User: A glutamine on one strand of the target, a DUF4440 domain-containing protein from Actinomycetes, is modelled hydrogen-bonding to both CDR1 and CDR3 of a nanobody.

Target: MLDDLLQLEHQGWQSLCDGTGADFYGRIMTEDAVMVLAHGQVFDRRAVIDSLNDAPGWRTYDISEERLVTLGHDDAAIVYTGRGYRAEGAPEFVALMSSVYTRKNGSWRLVLYQQTPVPVQ

Starting nanobody: QVQLVESGGGLVQAGGSLRLSCAASGALSIFIDFTWFRQAPGKEREFVAAVNTVSGTTTYLPSVKGRFTISRDNAKNTVYLQMSSLKPEDTAVYYCGGKRSYPFSGGEYKEYWGQGTQVTVSS

This is the structural model for those sequences.
Amino acid sequence: MLDDLLQLEHQGWQSLCDGTGADFYGRIMTEDAVMVLAHGQVFDRRAVIDSLNDAPGWRTYDISEERLVTLGHDDAAIVYTGRGYRAEGAPEFVALMSSVYTRKNGSWRLVLYQQTPVPVQ
Amino acid sequence: QVQLVESGGGLVQAGGSLRLSCAASGALSIFIDFTWFRQAPGKEREFVAAVNTVSGTTTYLPSVKGRFTISRDNAKNTVYLQMSSLKPEDTAVYYCGGKRSYPFSGGEYKEYWGQGTQVTVSS
Repeated sequence: MLDDLLQLEHQGWQSLCDGTGADFYGRIMTEDAVMVLAHGQVFDRRAVIDSLNDAPGWRTYDISEERLVTLGHDDAAIVYTGRGYRAEGAPEFVALMSSVYTRKNGSWRLVLYQQTPVPVQ
Repeated sequence: QVQLVESGGGLVQAGGSLRLSCAASGALSIFIDFTWFRQAPGKEREFVAAVNTVSGTTTYLPSVKGRFTISRDNAKNTVYLQMSSLKPEDTAVYYCGGKRSYPFSGGEYKEYWGQGTQVTVSS
């Protein structure tokens, strides 16, 4: 369970590096899914897709300190520290992420994504 | 592609009223704030009014406070500037702007601006 959800988080972050984020999140988010963003807004699925189509990409990313929160057999959350890098050196974005998934027809779907920002220097 | 289009400008006598509209091509919810600026010929661009979409806080240029009101209609994807007690000094091209952010962003935003609508206040 943790390994499956962690793999999905890696795929999501990779899609933000290679400019395919709108496609990835458009497929994985349920119709009523939301993202609660570090800058204080809540985006629904359509807003996520629209905003990612012209978003600047990350050069690379990092996921660390991942843990599973079990809600049920087909429902779980993964919590981790995410870091985004645009250049060599320190990350330009650091947040504590919570991704809540539900399994539908054998596939994990994202229902809630929350970012708690960590200030960067 | 996100677009902002202003309308509702025109010629009006001093003391009159106009309502400017700023229509967005998508949902207003992706914006952090909306701002009206104005620019008269030979003058610098001047802040007029803003609304923060999260807090609802409004801010006004002191010279228009009490006369102008910024508002939104999320169902119509439209921001308004209601102008009353208009003065010749309010003559300008009025621009609607919006700042939106991105998922997975530490504070970056992109600004969108309309092409402007002319307001002319005759004495």

What surrounds that glutamine?

Model: It is target Q41, numbering sequentially along each chain rather than by an antibody scheme. It bonds to binder S101 and the backbone at binder S29 and F31. Binder I30 rests on target F43 and A47, while binder Y102, P103 and F104 meet largely hydrophobic surfaces. All structures and outcomes here are computed, with nothing measured in a lab.

User: Is the I30P, Y112S mutant a better binder than the starting design?

Model: No, they are predicted to be on par, so the start remains the running best. Proline keeps isoleucine's contacts with target F43 and A47 and adds S51. Serine gives up the tyrosine's hydrogen bond to target D54, which may be dispensable.

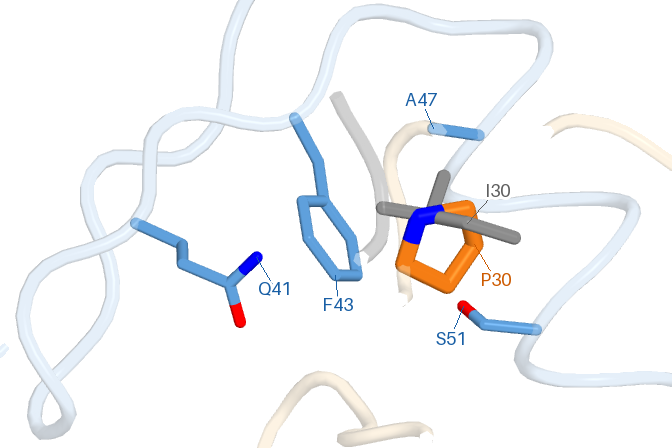
I30P is shown beside target F43, A47 and S51, with the old side chain gray, the new one orange and target residues blue. Dashes in these pictures mark polar contacts in a single prediction; only those that persist from model to model count as bonds in the text.

User: Would Y102V bind more weakly or more strongly than the running best?

Model: More weakly, the prediction says. Tyrosine lies against target A55 and P56 and makes a backbone hydrogen bond to H39. Valine retains only the P56 contact, perhaps because it lacks the ring's reach.

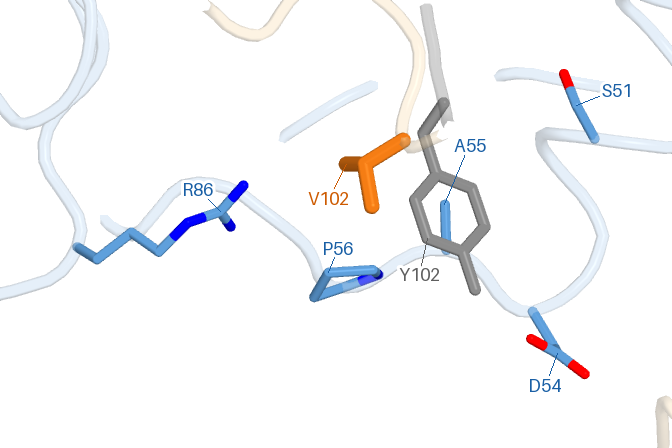
Y102V is shown with target A55 and P56.

User: Tag P103L as better, worse or a tie.

Model: A predicted tie. Proline touches target L37, F43, S51 and L52. Leucine extends to target M35 and V48 and adds backbone hydrogen bonds to S51 and Q115. However, binder F104 trades target Y25 and M35 for W58, so gains and losses may cancel.

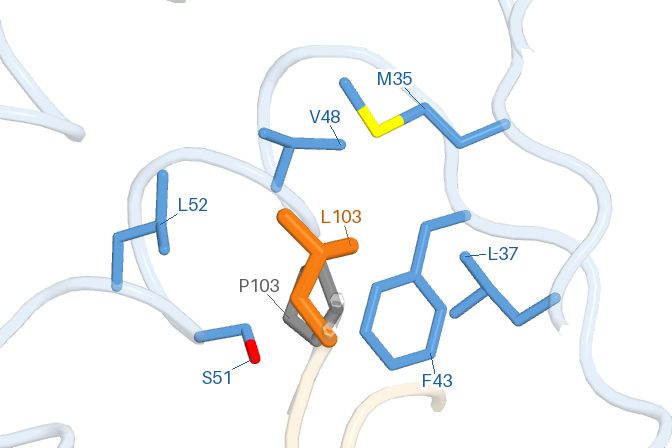
P103L is shown among target M35, L37, F43, V48 and L52.

User: If we make P103T, do we lose affinity?

Model: No, predicted affinity rises, and this becomes the running best. Threonine exchanges proline's packing for backbone hydrogen bonds to target S51 and Q115, plus a side-chain bond to S51. Leucine makes those backbone bonds too and only ties, so the hydroxyl plausibly makes the difference.

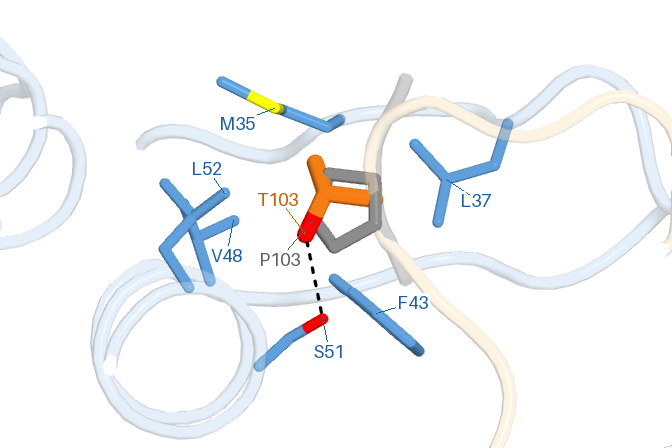
P103T is shown near target F43, S51 and L52.

User: Is the T53A, R100N mutant stronger than the running best?

Model: No, it is predicted to be far weaker. Beforehand, binder T53 in CDR2 only grazes target Q41, while binder R100 leans on target S51 and bonds to its backbone. The mutant cannot be placed reliably, and neither change can be blamed alone.

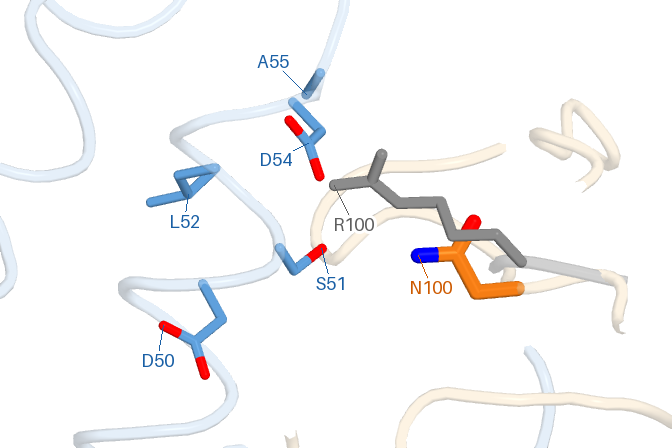
R100N is shown with target D50, S51 and D54.

User: State whether Y102I is favourable or unfavourable for binding.

Model: Strongly unfavourable in the prediction, with no dependable binding arrangement. Like valine, isoleucine puts a beta-branched side chain where a flat ring meets target A55 and P56. Hydrophobicity alone seems insufficient here.

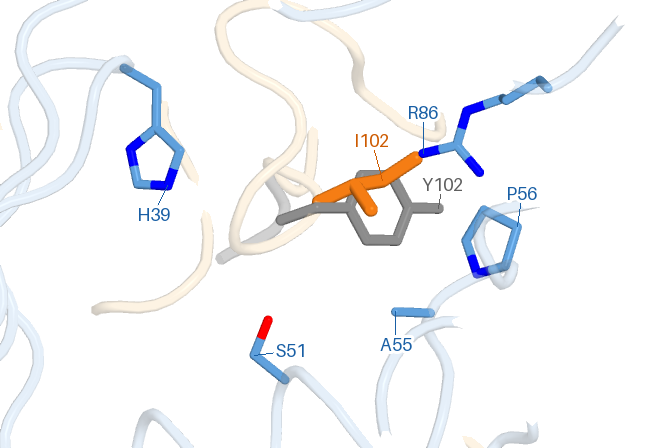
Y102I is shown beside target H39, A55 and P56.

User: Does I30M make a better binder than the running best?

Model: No, a poorer one is predicted. Methionine still touches target F43 and A47 and gains a backbone bond to Q41, but loses S51. Binder A27, V54 and R100 also lose contacts, suggesting that the longer chain shifts how the nanobody sits.

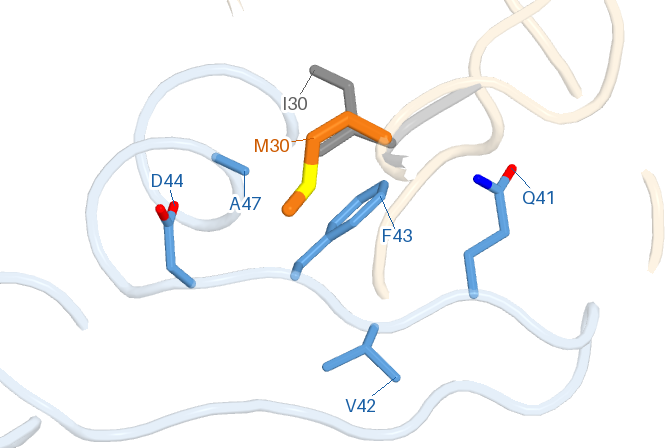
I30M is shown near target Q41, F43 and A47, with the old binder overlaid on the new pose.

User: Would F31Y with S105W weaken or strengthen binding?

Model: Weaken it, as modelled. Binder Y31 keeps the backbone bond to target Q41 and adds packing against Q41, F43 and A47. Tryptophan replaces a scarcely engaged CDR3 serine and reaches target W58 and R86. Yet binder I30 loses target F43 and S51, so the added bulk at either position may displace useful packing.

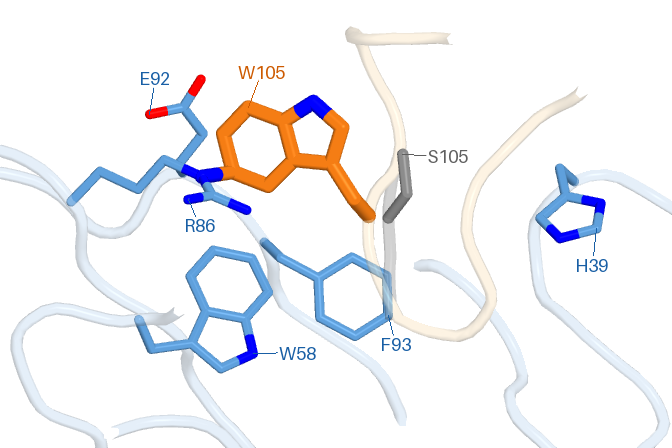
S105W is shown with target W58, R86 and F93.

User: How would you tag S101H: better, worse or tie?

Model: Worse, by prediction. Serine's hydrogen bond to target Q41 gives way to histidine resting against target H39. A small hydroxyl probably suits the glutamine's amide better than a bulky ring does.

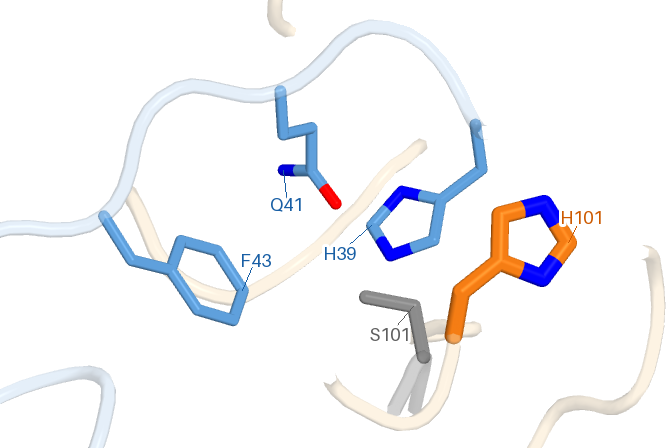
S101H is shown beside target H39, Q41 and F43.

User: Do we lose affinity with I30N and F104D together?

Model: Yes, predicted affinity falls sharply, and no trustworthy complex emerges. Binder I30 covers target F43, A47 and S51, while binder F104 nestles among target W13, L16, Y25, W58, F93 and Y113. Burying a carboxylate in that pocket should be costly, although this mutant cannot separate the two changes.

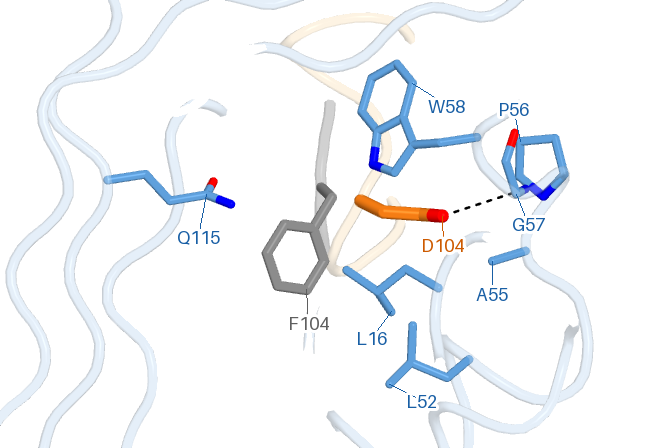
F104D is shown among target L16, L52 and W58.

User: Is S105G a stronger binder than the running best?

Model: Yes, it is predicted to be far stronger, and the change joins P103T in the running best. Serine and glycine both merely brush target A38, H39 and F93, so contacts do not explain the gain. Glycine may let the loop turn more easily beside binder F104.

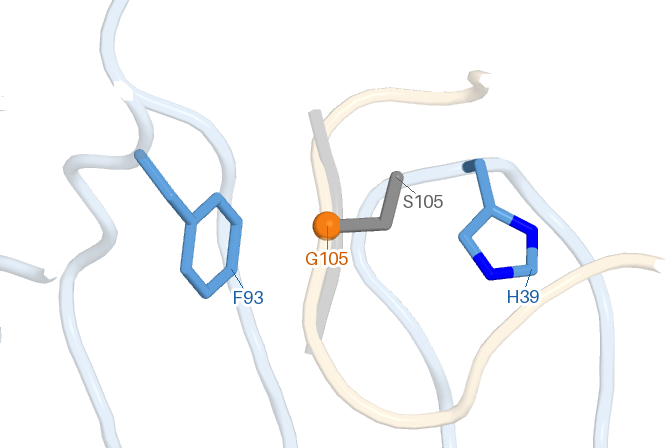
S105G is shown near target H39 and F93.

User: Is Y102S with T103D favourable or unfavourable?

Model: Highly unfavourable, as computed, leaving the nanobody's placement uncertain. Serine removes the ring that meets target A55 and P56. Aspartate puts a charge where threonine touches target F43 and L52 and bonds to S51. Either could be responsible.

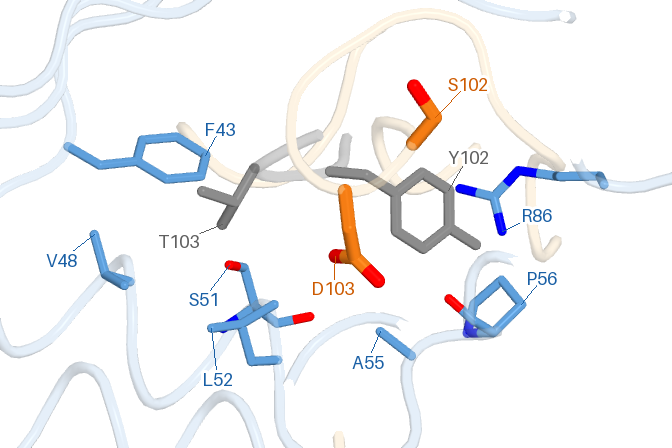
Y102S and T103D are shown with target F43, S51, L52, A55 and P56.

User: Is the F34L, G106L mutant better than the running best?

Model: Yes, it is the better predicted binder, and both changes carry forward. In CDR3, leucine settles against target F93, which glycine hardly reaches, and binder F104 exchanges target Y25 for M97. Binder position 34 has no lasting target contact before or after. The new hydrophobic packing is a plausible cause, but an indirect effect of F34L remains possible.

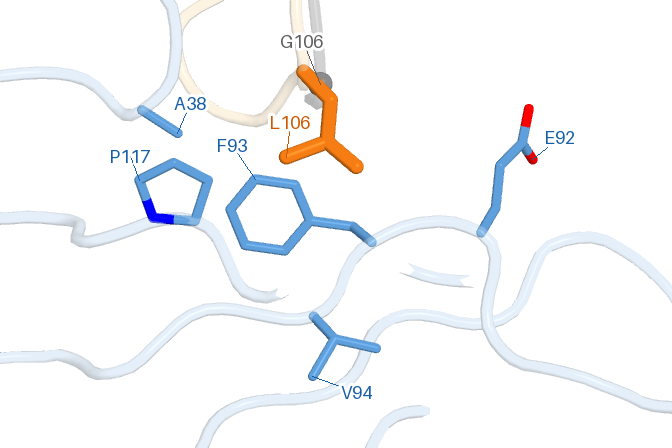
G106L is shown beside target A38, F93 and P117.

User: Would I30N alone bind more weakly or more strongly?

Model: Far more weakly, according to the prediction. Asparagine keeps target A47 but loses F43 and S51, and binder Q1 and A27 lose their contacts too. A polar amide seems a poor substitute for hydrocarbon against the target's phenyl ring.

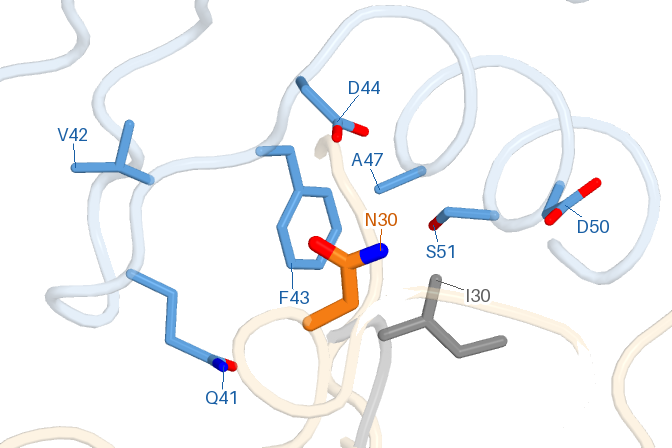
I30N is shown with target F43, A47 and S51.

User: Better, worse or tie for S55D?

Model: A computed tie, so the change is not kept. Neither serine nor aspartate at this CDR2 position steadily engages the target, which probably explains why the charge matters little.

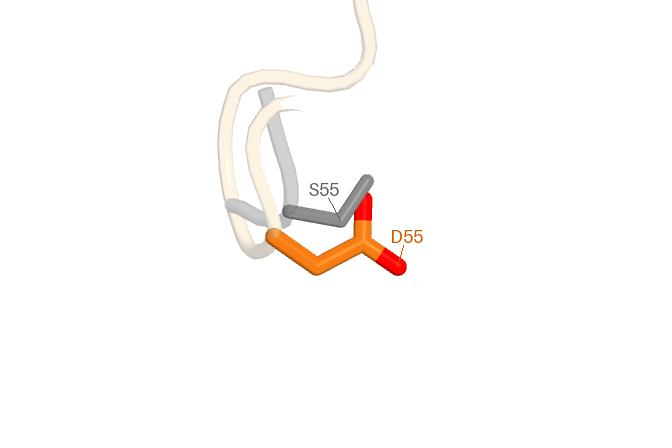
S55D is shown with no target residue close enough to draw.

User: Does R100K cost us affinity?

Model: Yes, predicted affinity falls. Lysine keeps arginine's hydrogen bond to the backbone of target S51 and adds one to that of D54. Meanwhile, binder Q1 loses target D54 and binder T103 loses target F43. This mixed picture offers no clear explanation.

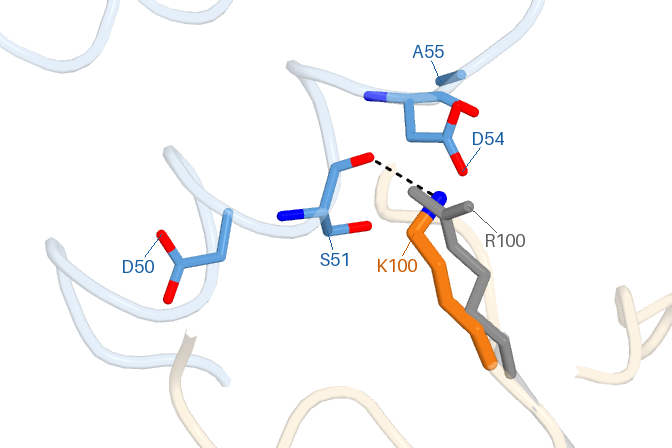
R100K is shown near target S51 and D54.

User: Is the R100G, Y102F mutant stronger than the running best?

Model: No, it is predicted to be equivalent, and neither change is kept. Phenylalanine preserves tyrosine's contacts with target H39, A55 and P56, suggesting that the ring matters more than the hydroxyl. Glycine loses arginine's bond to target S51, but binder S101 gains a backbone bond there, perhaps compensating.

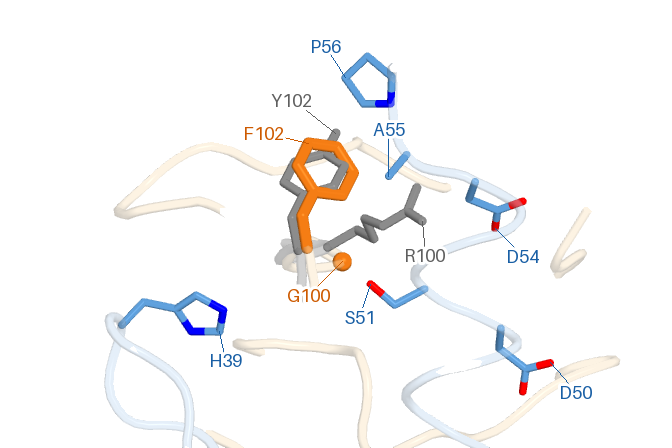
R100G and Y102F are shown with target H39, S51, A55 and P56.

User: Which design is best overall?

Model: The one carrying F34L, P103T, S105G and G106L, which is predicted to bind far better than the start and has a confidently modelled interface.

Its sequence is: QVQLVESGGGLVQAGGSLRLSCAASGALSIFIDLTWFRQAPGKEREFVAAVNTVSGTTTYLPSVKGRFTISRDNAKNTVYLQMSSLKPEDTAVYYCGGKRSYTFGLGEYKEYWGQGTQVTVSS

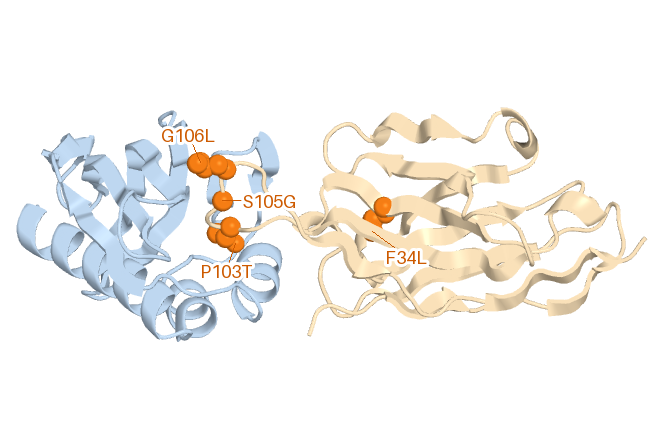
The whole final complex is shown with the target pale blue, the binder pale orange and side chains that differ from the start as orange spheres.

User: What does this target want from a binder?

Model: The predictions favour a CDR3 that pairs hydrophobic packing with small hydrogen-bonding groups. That means serine at binder position 101 for target Q41, an aromatic ring at 102 for target A55 and P56, and threonine at 103 for target S51 and Q115. Binder F104 fills the pocket lined by target W13, L16, W58, F93, M97 and Y113. Glycine is strongly favoured at binder 105, and leucine at 106 may help by covering target F93. In CDR1, the predictions favour a compact nonpolar residue at 30 against target F43 and A47, flanked by backbone bonds to target Q41.

On the binder, they disfavour asparagine or methionine at 30, lysine at 100, histidine at 101 and beta-branched aliphatic residues at 102. Aspartate at 103 or 104 and bulk at 105 also look risky, though that evidence comes only from paired changes.